Antibody mutations against a TF-B3 domain-containing protein

The target is a TF-B3 domain-containing protein from Rosaceae, possibly a single domain of it, with this sequence: MERCEKELSPSDVNQRLAVTKGMLEFLPPIDPEHDVPVRVLDEMGKVYVFYLSCRQGKHRKPVFQSKQWRVFVKERGIAAGDVIYLWAEENAFHQTQYRIALLKMLFS

The site spans several strands, their neighbouring loops, the amino terminus and one helix residue. The starting binder is an antibody Fv: VH: QVQLVQSGAEVKKPGASVKVSCKASGYDITKHTYHWVRQAPGQGLEWMGRINAGDGKTKYAPRLQDRVTMTRDTSTSTVYMELSSLRSEDTAVYYCARNGAGAMLYWGQGTTVTVSS VL: DVVMTQSPLSLPVTLGQPASISCKSSQSEPADALQPMLNWFQQRPGQSPRRLIYEASKRDSGVPDRFSGSGSGTDFTLKISRVEAEDVGVYYCMQDLILPYTFGQGTRLEIK

Predicted starting complex, target first:
Amino acid sequence: MERCEKELSPSDVNQRLAVTKGMLEFLPPIDPEHDVPVRVLDEMGKVYVFYLSCRQGKHRKPVFQSKQWRVFVKERGIAAGDVIYLWAEENAFHQTQYRIALLKMLFS
Amino acid sequence: QVQLVQSGAEVKKPGASVKVSCKASGYDITKHTYHWVRQAPGQGLEWMGRINAGDGKTKYAPRLQDRVTMTRDTSTSTVYMELSSLRSEDTAVYYCARNGAGAMLYWGQGTTVTVSS
Amino acid sequence: DVVMTQSPLSLPVTLGQPASISCKSSQSEPADALQPMLNWFQQRPGQSPRRLIYEASKRDSGVPDRFSGSGSGTDFTLKISRVEAEDVGVYYCMQDLILPYTFGQGTRLEIK
């Protein structure tokens, strides 16, 4: 499948990841009563578990919750303007159903 | 069926600008990222930059950042590359390419731009 | 910029014989990437590039199985098990891990 991409905003880096409409096409369905775990393998071979949720209220947007998302941001040194790729790909060894990759402009 | 059809050949003088178009057909471009790659005569391939056609955000090669602009028009399913302050070394074939699974799976036919006095 | 170095730059091959093209990256980090972001393109005379291989070893739909890609880290190889006349052209590797994306200088494959 084609990699879904997002250029990260300051709030995506400092808070939570706002999930795009394109990502929702392949992510697990949102559960209004439970946070949905999303197991992701990065290009470094590390597994992360993000929690997909949607707050109640007007103009609700689905997110990966801050606690787990910010671990990834800090470990990878992610800054606003960096791009992530997210796509579906099964990996039986890592028990992941999704891939994430980081695209940075290094030393430019 | 993914097809990328580019605008026709251009002849320009040094200092001018050129704007090349790349029309996508048969699908919604807003889910895709498009690249521009150029090839000078007898030379290899050079990545110029990319645009996310969904939100219009761009990343440019640092060597071209001050002279290149990439845009899209979702109503006509077209992406554009404009290169300003042309020099003779900008003479090249300019390609658009769209991602698929991985980068640059689908390619346009190329647009020849010749810069001469 | 990550420099991609191809060898050989010129590759004369007898029809039906194997061919092998090397691509080496100047970037050694990250050292343990599970997903080598390495692509191979073919450009036949007078044509646009065509992607053959993505993620080092994944062959695109419609690409003959005589083409295979391998490698990891900084060293990558494209192999053609039996060269055919239609394989004449220039082959490029490209990395898409770090911006700007960069291509190797190309390998010209010819039938001798």

Binder residues are marked VH or VL, and unmarked residues are the target's. Numbering runs sequentially along each chain. All structures and binding effects are computed predictions, not experimental measurements. Each round mutates the template, meaning the best design so far, and is compared with it.

Round 1. Problem: VH Gly102 grazes Arg3. Is the VH p.Gly102Tyr variant worse at binding than the template? Solution: Yes, it is predicted to be far worse, with no reliable pose. There is probably too little room for a ring where glycine sits.

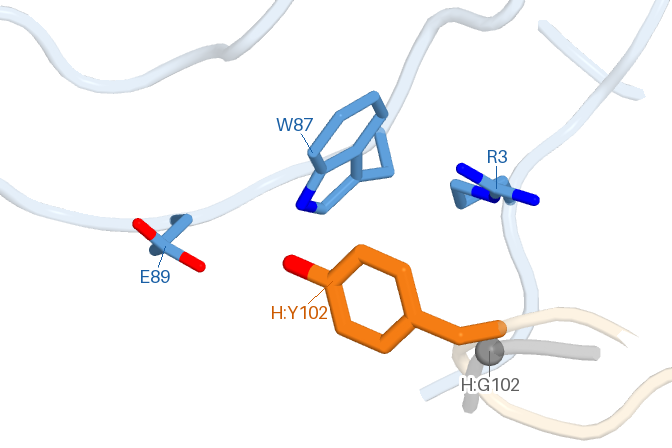
VH p.Gly102Tyr near Arg3, Trp87 and Glu89, with the old residue gray, the new orange and the target's residues blue. In every panel, a dashed line is a polar contact in that particular model; the text goes by what most predictions agree on, which may be fewer bonds.

Round 2. Problem: VH His32 hydrogen-bonds to Glu2 and VH Thr33 to Glu5, while VL Leu97 brushes Glu43, Leu102 and Leu103. Do VH p.His32Asn, VH p.Thr33Tyr and VL p.Leu97Ile affect binding? Solution: They seem to: predicted binding weakens greatly, and the pose is uncertain. Disrupted bonds to the glutamates may be responsible, but no single mutation can be blamed.

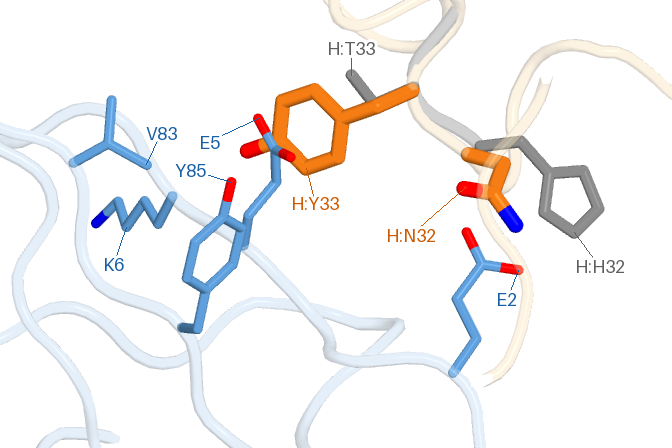
VH p.Thr33Tyr and p.His32Asn, overlaid on the template's pose near Glu2, Glu5 and Tyr85.

Round 3. Problem: VH Thr33 bonds to Glu5, VH Asn52 just reaches it, and VL Glu55 lies near the like-charged Glu89. Would VH p.Thr33Lys, VH p.Asn52Ile and VL p.Glu55Ser strengthen or weaken binding? Solution: They are predicted to weaken it sharply, leaving no dependable pose. The charge changes look favorable on paper, so poor fit may be the cause.

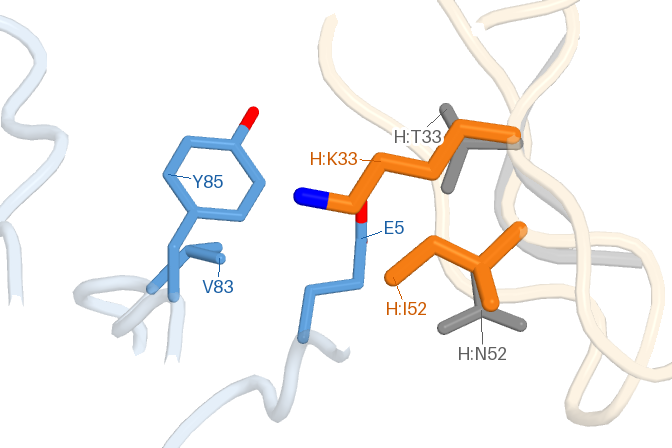
VH p.Thr33Lys and p.Asn52Ile, overlaid on the template's pose near Glu5, Val83 and Tyr85.

Round 4. Problem: VL Tyr101 hydrogen-bonds to Tyr85 and rests against Leu103. Would swapping in VL p.Tyr101Phe be an upgrade? Solution: Yes, a predicted upgrade, and it becomes the template. The ring keeps Leu103 and gives up the hydrogen bond. In this pose, burying the hydroxyl may cost more than its bond repays.

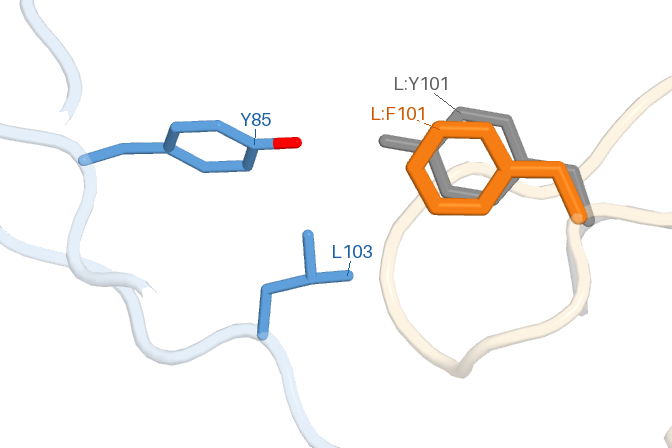
VL p.Tyr101Phe beside Tyr85 and Leu103.

Round 5. Problem: VL Pro36, in CDR-L1, makes no lasting target contact. Is VL p.Pro36Leu worse for binding? Solution: No, it is predicted to be better and is carried forward. Leucine meets Glu43, Trp87 and Arg99, and its backbone hydrogen-bonds to Arg3. VL Ala33 also gains Glu43, and VL Met37 gains Tyr85. Replacing proline probably frees the backbone while adding nonpolar surface.

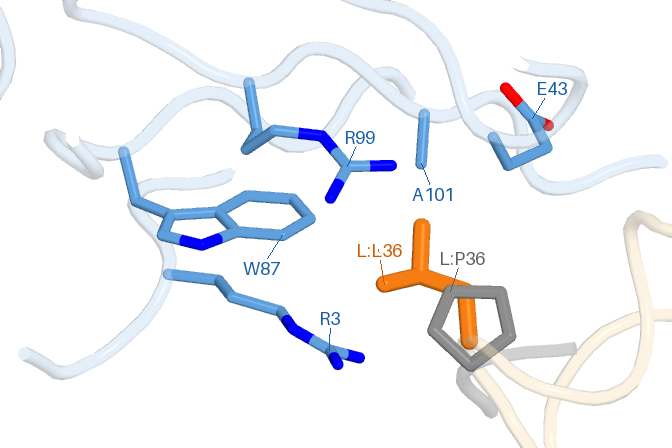
VL p.Pro36Leu among Arg3, Glu43, Trp87 and Arg99.

Round 6. Problem: VH His32, in CDR-H1, lies against Glu2 and hydrogen-bonds to it. Does VH p.His32Glu affect binding? Solution: It seems to: modelled binding weakens. The bond disappears, and two negative side chains now sit close together, probably repelling each other.

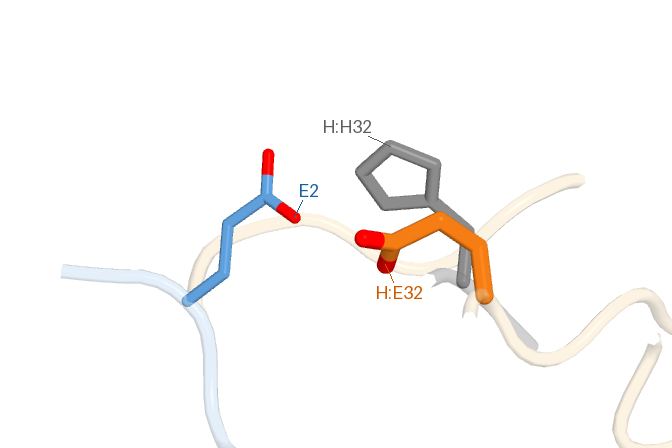
VH p.His32Glu beside Glu2.

Round 7. Problem: VH Thr33 and VH Arg50 hold Glu5, while VL Leu36 contacts Arg3, Glu43, Trp87 and Arg99. Would VH p.Thr33Ile, VH p.Arg50Lys and VL p.Leu36Gln strengthen or weaken binding? Solution: They are predicted to weaken it. Lysine keeps the Glu5 salt bridge, but isoleucine loses threonine's hydrogen bond. Glutamine bonds to Arg99 yet releases Arg3 and Trp87. Losses on either chain could explain the decline.

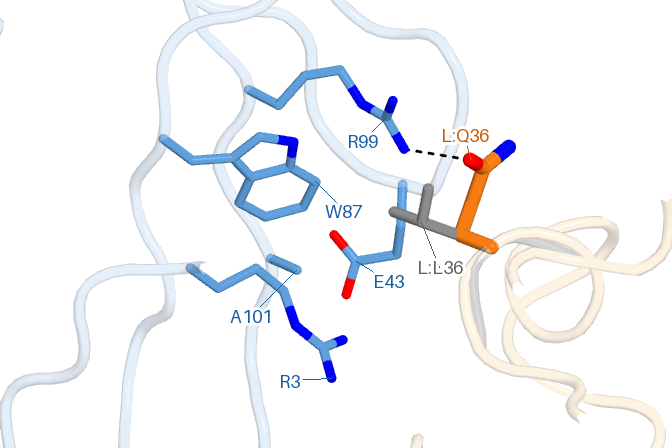
VL p.Leu36Gln among Arg3, Glu43, Trp87 and Arg99.

Round 8. Problem: VL Pro30 touches Met44, VL Met37 touches Arg3 and Tyr85, and VL Phe101 touches Leu103. Suppose VL p.Pro30Asn, p.Met37Phe and p.Phe101Tyr go in together: is that an upgrade? Solution: Yes, a large predicted upgrade, giving a new template with a shifted pose. VL Asn30 lies against Leu103 and Lys104 and bonds to the latter's backbone. VL Phe37 reaches Trp87 and Ala101 as well as Arg3 and Tyr85, while the restored VL Tyr101 has no steady contact. VH Thr33 switches from Glu5 to Glu2. Aromatic packing and the new backbone bond plausibly help, though neither is tested alone.

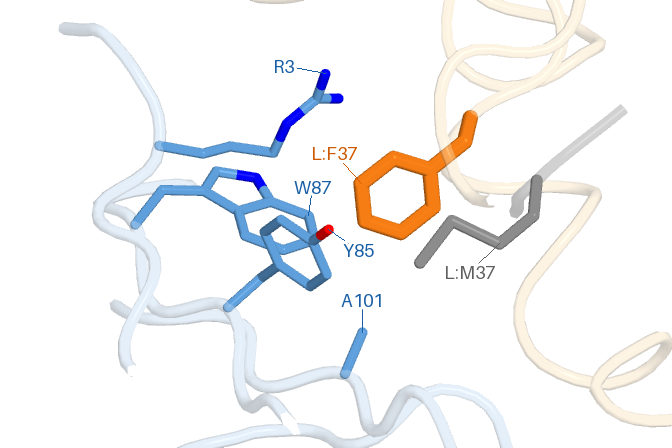
VL p.Met37Phe among Arg3, Tyr85, Trp87 and Ala101.

Round 9. Problem: VL Leu36 nestles against Glu43, Trp87 and Arg99. Is the VL p.Leu36Ile variant worse than the template? Solution: Yes, its predicted binding is worse. The backbone bond to Arg3 survives, but isoleucine misses Arg99, VL Phe37 loses Trp87, and VL Asp96 loses its Arg3 salt bridge. Branching nearer the backbone may disturb the loop's fit.

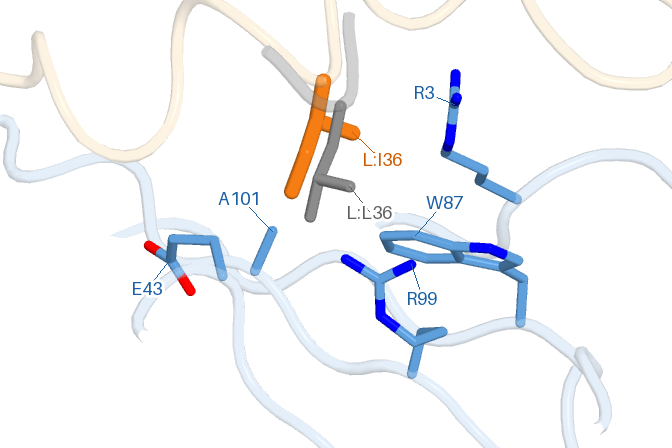
VL p.Leu36Ile among Arg3, Glu43, Trp87 and Arg99.

Round 10. Problem: VH Lys31 forms a salt bridge with Glu25, VL Ala33 touches Glu43, and VL Lys58 pairs with Glu89. Do VH p.Lys31Asn, VL p.Ala33Tyr and VL p.Lys58Arg affect binding? Solution: They seem to: computed binding falls steeply, and no trustworthy pose emerges. Removing the charge facing Glu25 or crowding Glu43 could be the reason.

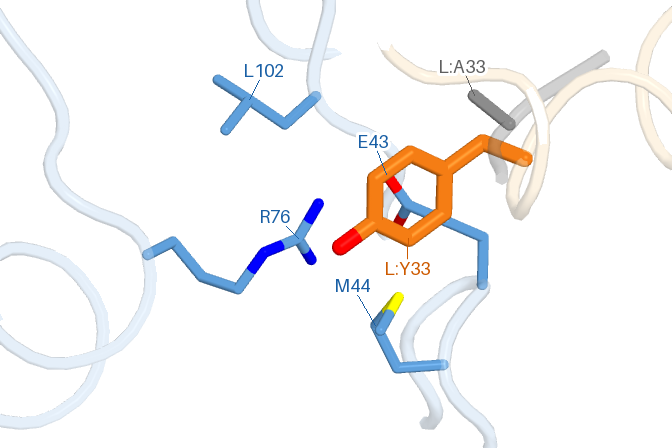
VL p.Ala33Tyr, overlaid on the template's pose near Glu43, Met44, Arg76 and Leu102.

Round 11. Problem: VL Asn30 bonds to the Lys104 backbone, VL Leu36 contacts Arg3, Glu43, Trp87 and Arg99, and VL Glu55 bonds to Trp87 near Glu89. Would VL p.Asn30Gln, p.Leu36Asn and p.Glu55Lys strengthen or weaken binding? Solution: They are predicted to weaken it greatly. Glutamine preserves the old contacts and lysine trades the Trp87 bond for a Glu89 salt bridge, but VL Asn36 retains only Trp87. The lost contacts may outweigh the new charge pair.

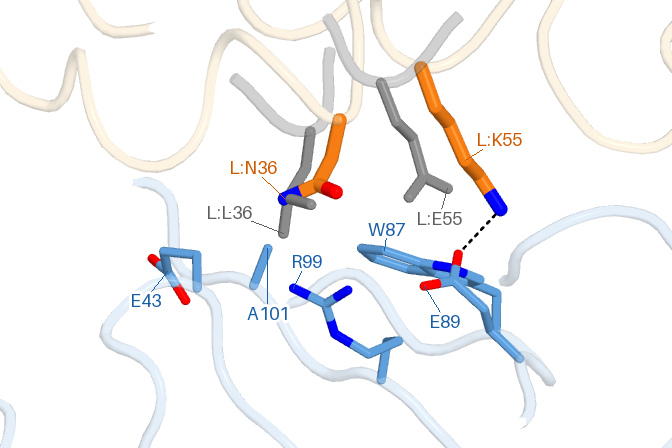
VL p.Leu36Asn and p.Glu55Lys near Glu43, Trp87, Glu89 and Arg99.

Round 12. Problem: VH Arg98 skims Glu2, VL Asn30 holds Leu103 and Lys104, and VL Glu55 bonds to Trp87. Would VH p.Arg98Lys, VL p.Asn30Asp and VL p.Glu55Asp be an upgrade? Solution: No, a large predicted downgrade, with a shifted pose. VH Lys98 has no stable contact, and VL Asp30 hardly reaches Lys104. VL Asp55 leaves Trp87 and pairs with Arg3, which VL Asp96 loses. Together, these modest changes apparently unsettle the polar network.

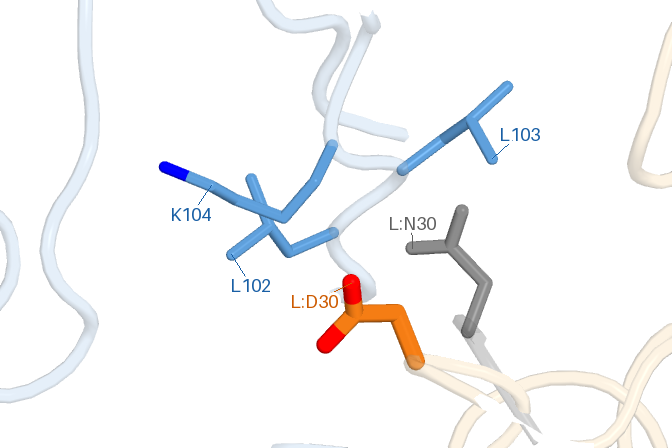
VL p.Asn30Asp beside Leu102, Leu103 and Lys104.

Round 13. Problem: VL Gln35 lightly touches Glu43. Is VL p.Gln35His worse for binding? Solution: No, it is predicted to be equivalent, and the template stays. Histidine hydrogen-bonds to the Glu43 backbone, perhaps merely replacing a bond to water.

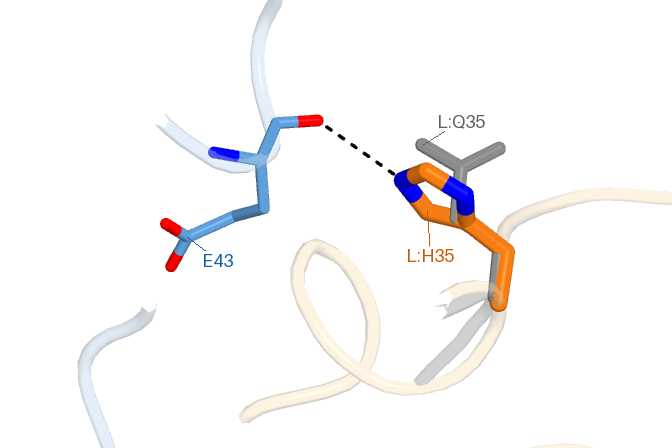
VL p.Gln35His beside Glu43.

Round 14. Problem: VL Lys58, in CDR-L2, forms a salt bridge with Glu89. Does VL p.Lys58Arg alone affect binding? Solution: It doesn't appear to in the prediction, so lysine stays. Arginine keeps the bridge and adds some packing, suggesting that either positive residue serves. This points to the other two mutations as the trouble in round 10.

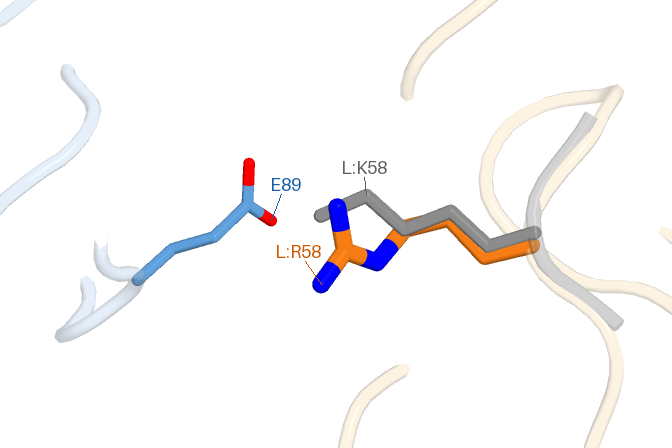
VL p.Lys58Arg beside Glu89.

Round 15. Problem: VH Thr33 bonds to Glu2, VH Asn99 leans on it, and VH Ala103 grazes Arg3. Would VH p.Thr33Asn, p.Asn99Asp and p.Ala103Gly strengthen or weaken binding? Solution: Neither; predicted binding stays about the same, and none is kept. Asparagine retains a backbone bond to Glu2, and glycine still grazes Arg3. Aspartate brings negative charge near Glu2 and VL Leu36 loses its Arg3 bond, but a salt bridge from VH Arg98 to Glu2 may compensate.

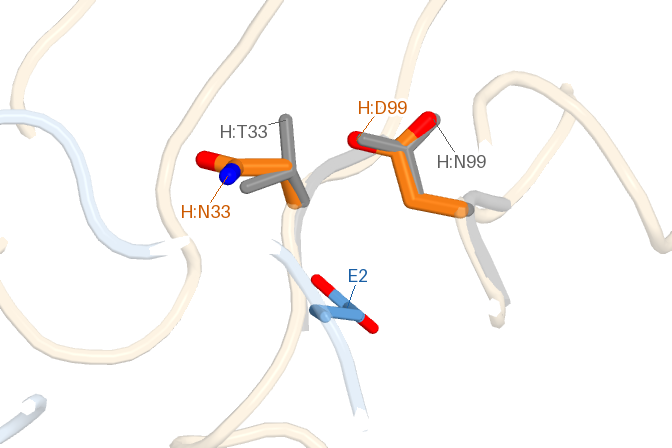
VH p.Thr33Asn and p.Asn99Asp beside Glu2.

Round 16. Problem: VL Glu29 only brushes Leu106. Would swapping in VL p.Glu29Leu be an upgrade? Solution: No, a predicted downgrade. Leucine finds no steady partner and the pose shifts, with VH Thr33 returning from Glu2 to Glu5 and VL Asn30 losing Leu103. The mutated residue's own contacts do not explain this, so the effect may be indirect.

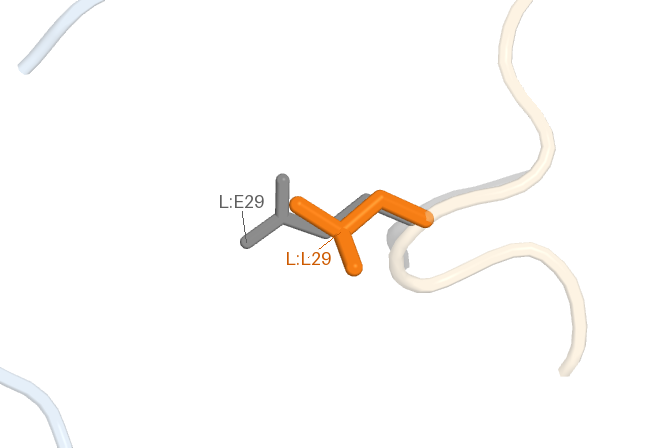
VL p.Glu29Leu, with the template overlaid on the variant's pose and no target residue near enough to draw.

Round 17. Problem: VH Thr33 bonds to Glu2 through both backbone and side chain. Is VH p.Thr33Asn alone worse for binding? Solution: No, it is predicted to be equivalent, and threonine stays. Asparagine makes both bonds, so either small polar residue seems to fit.

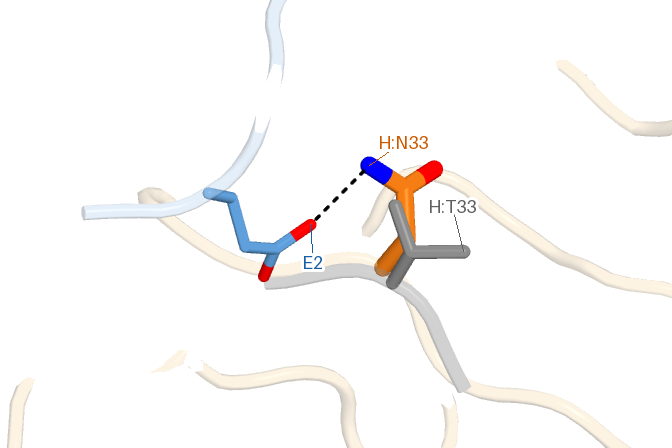
VH p.Thr33Asn beside Glu2.

Round 18. Problem: VL Asp32 rests against Met44. Does VL p.Asp32His affect binding? Solution: It doesn't appear to: modelled binding is similar, and the template is unchanged. Histidine keeps the Met44 contact, which probably depends little on charge.

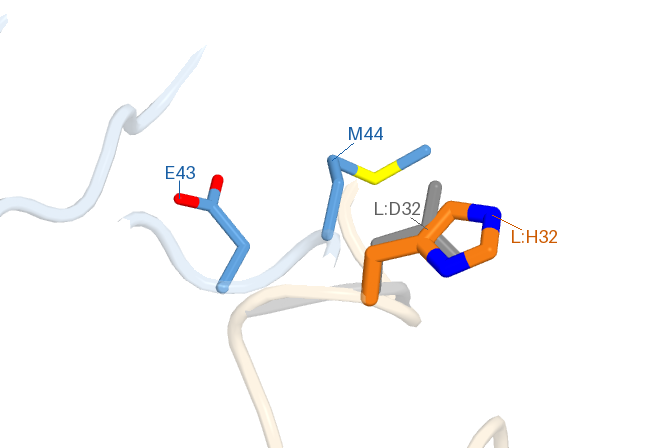
VL p.Asp32His beside Glu43 and Met44.

The best design comes from round 8 and is predicted to bind far better than the start. It differs by VL p.Pro30Asn, p.Pro36Leu and p.Met37Phe, all in CDR-L1: VH: QVQLVQSGAEVKKPGASVKVSCKASGYDITKHTYHWVRQAPGQGLEWMGRINAGDGKTKYAPRLQDRVTMTRDTSTSTVYMELSSLRSEDTAVYYCARNGAGAMLYWGQGTTVTVSS VL: DVVMTQSPLSLPVTLGQPASISCKSSQSENADALQLFLNWFQQRPGQSPRRLIYEASKRDSGVPDRFSGSGSGTDFTLKISRVEAEDVGVYYCMQDLILPYTFGQGTRLEIK

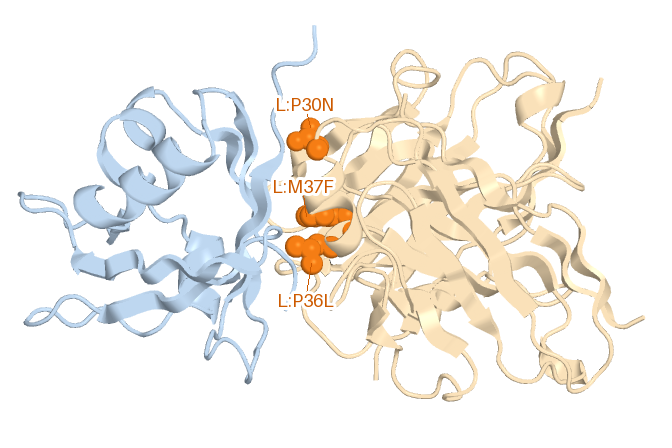
The final complex, with the target pale blue, the binder pale orange and side chains that differ from the start as orange spheres.

Against this target, the predictions favor a CDR-L1 that covers the strand surface around Tyr85 and Trp87. Leucine at VL 36 has the clearest support, outranking both proline and isoleucine. An aromatic ring at VL 37 and an amide at VL 30, bonding to the Lys104 backbone, are favored as part of a combined change.

Around that patch, the favored design meets Glu2 with hydrogen-bonding side chains: histidine at VH 32 and threonine or asparagine at VH 33. It pairs VH Lys31 with Glu25, VH Arg50 with Glu5, VL Asp96 with Arg3, and a positive residue at VL 58 with Glu89. VL 32 and VL 35 each tolerate histidine.

The predictions disfavor a bulky ring at VH 102, glutamate at VH 32 and leucine at VL 29. Less certainly, because the mutations come in groups, they also argue against large or nonpolar residues at VH 33, polar ones at VL 36 and aspartate at VL 30.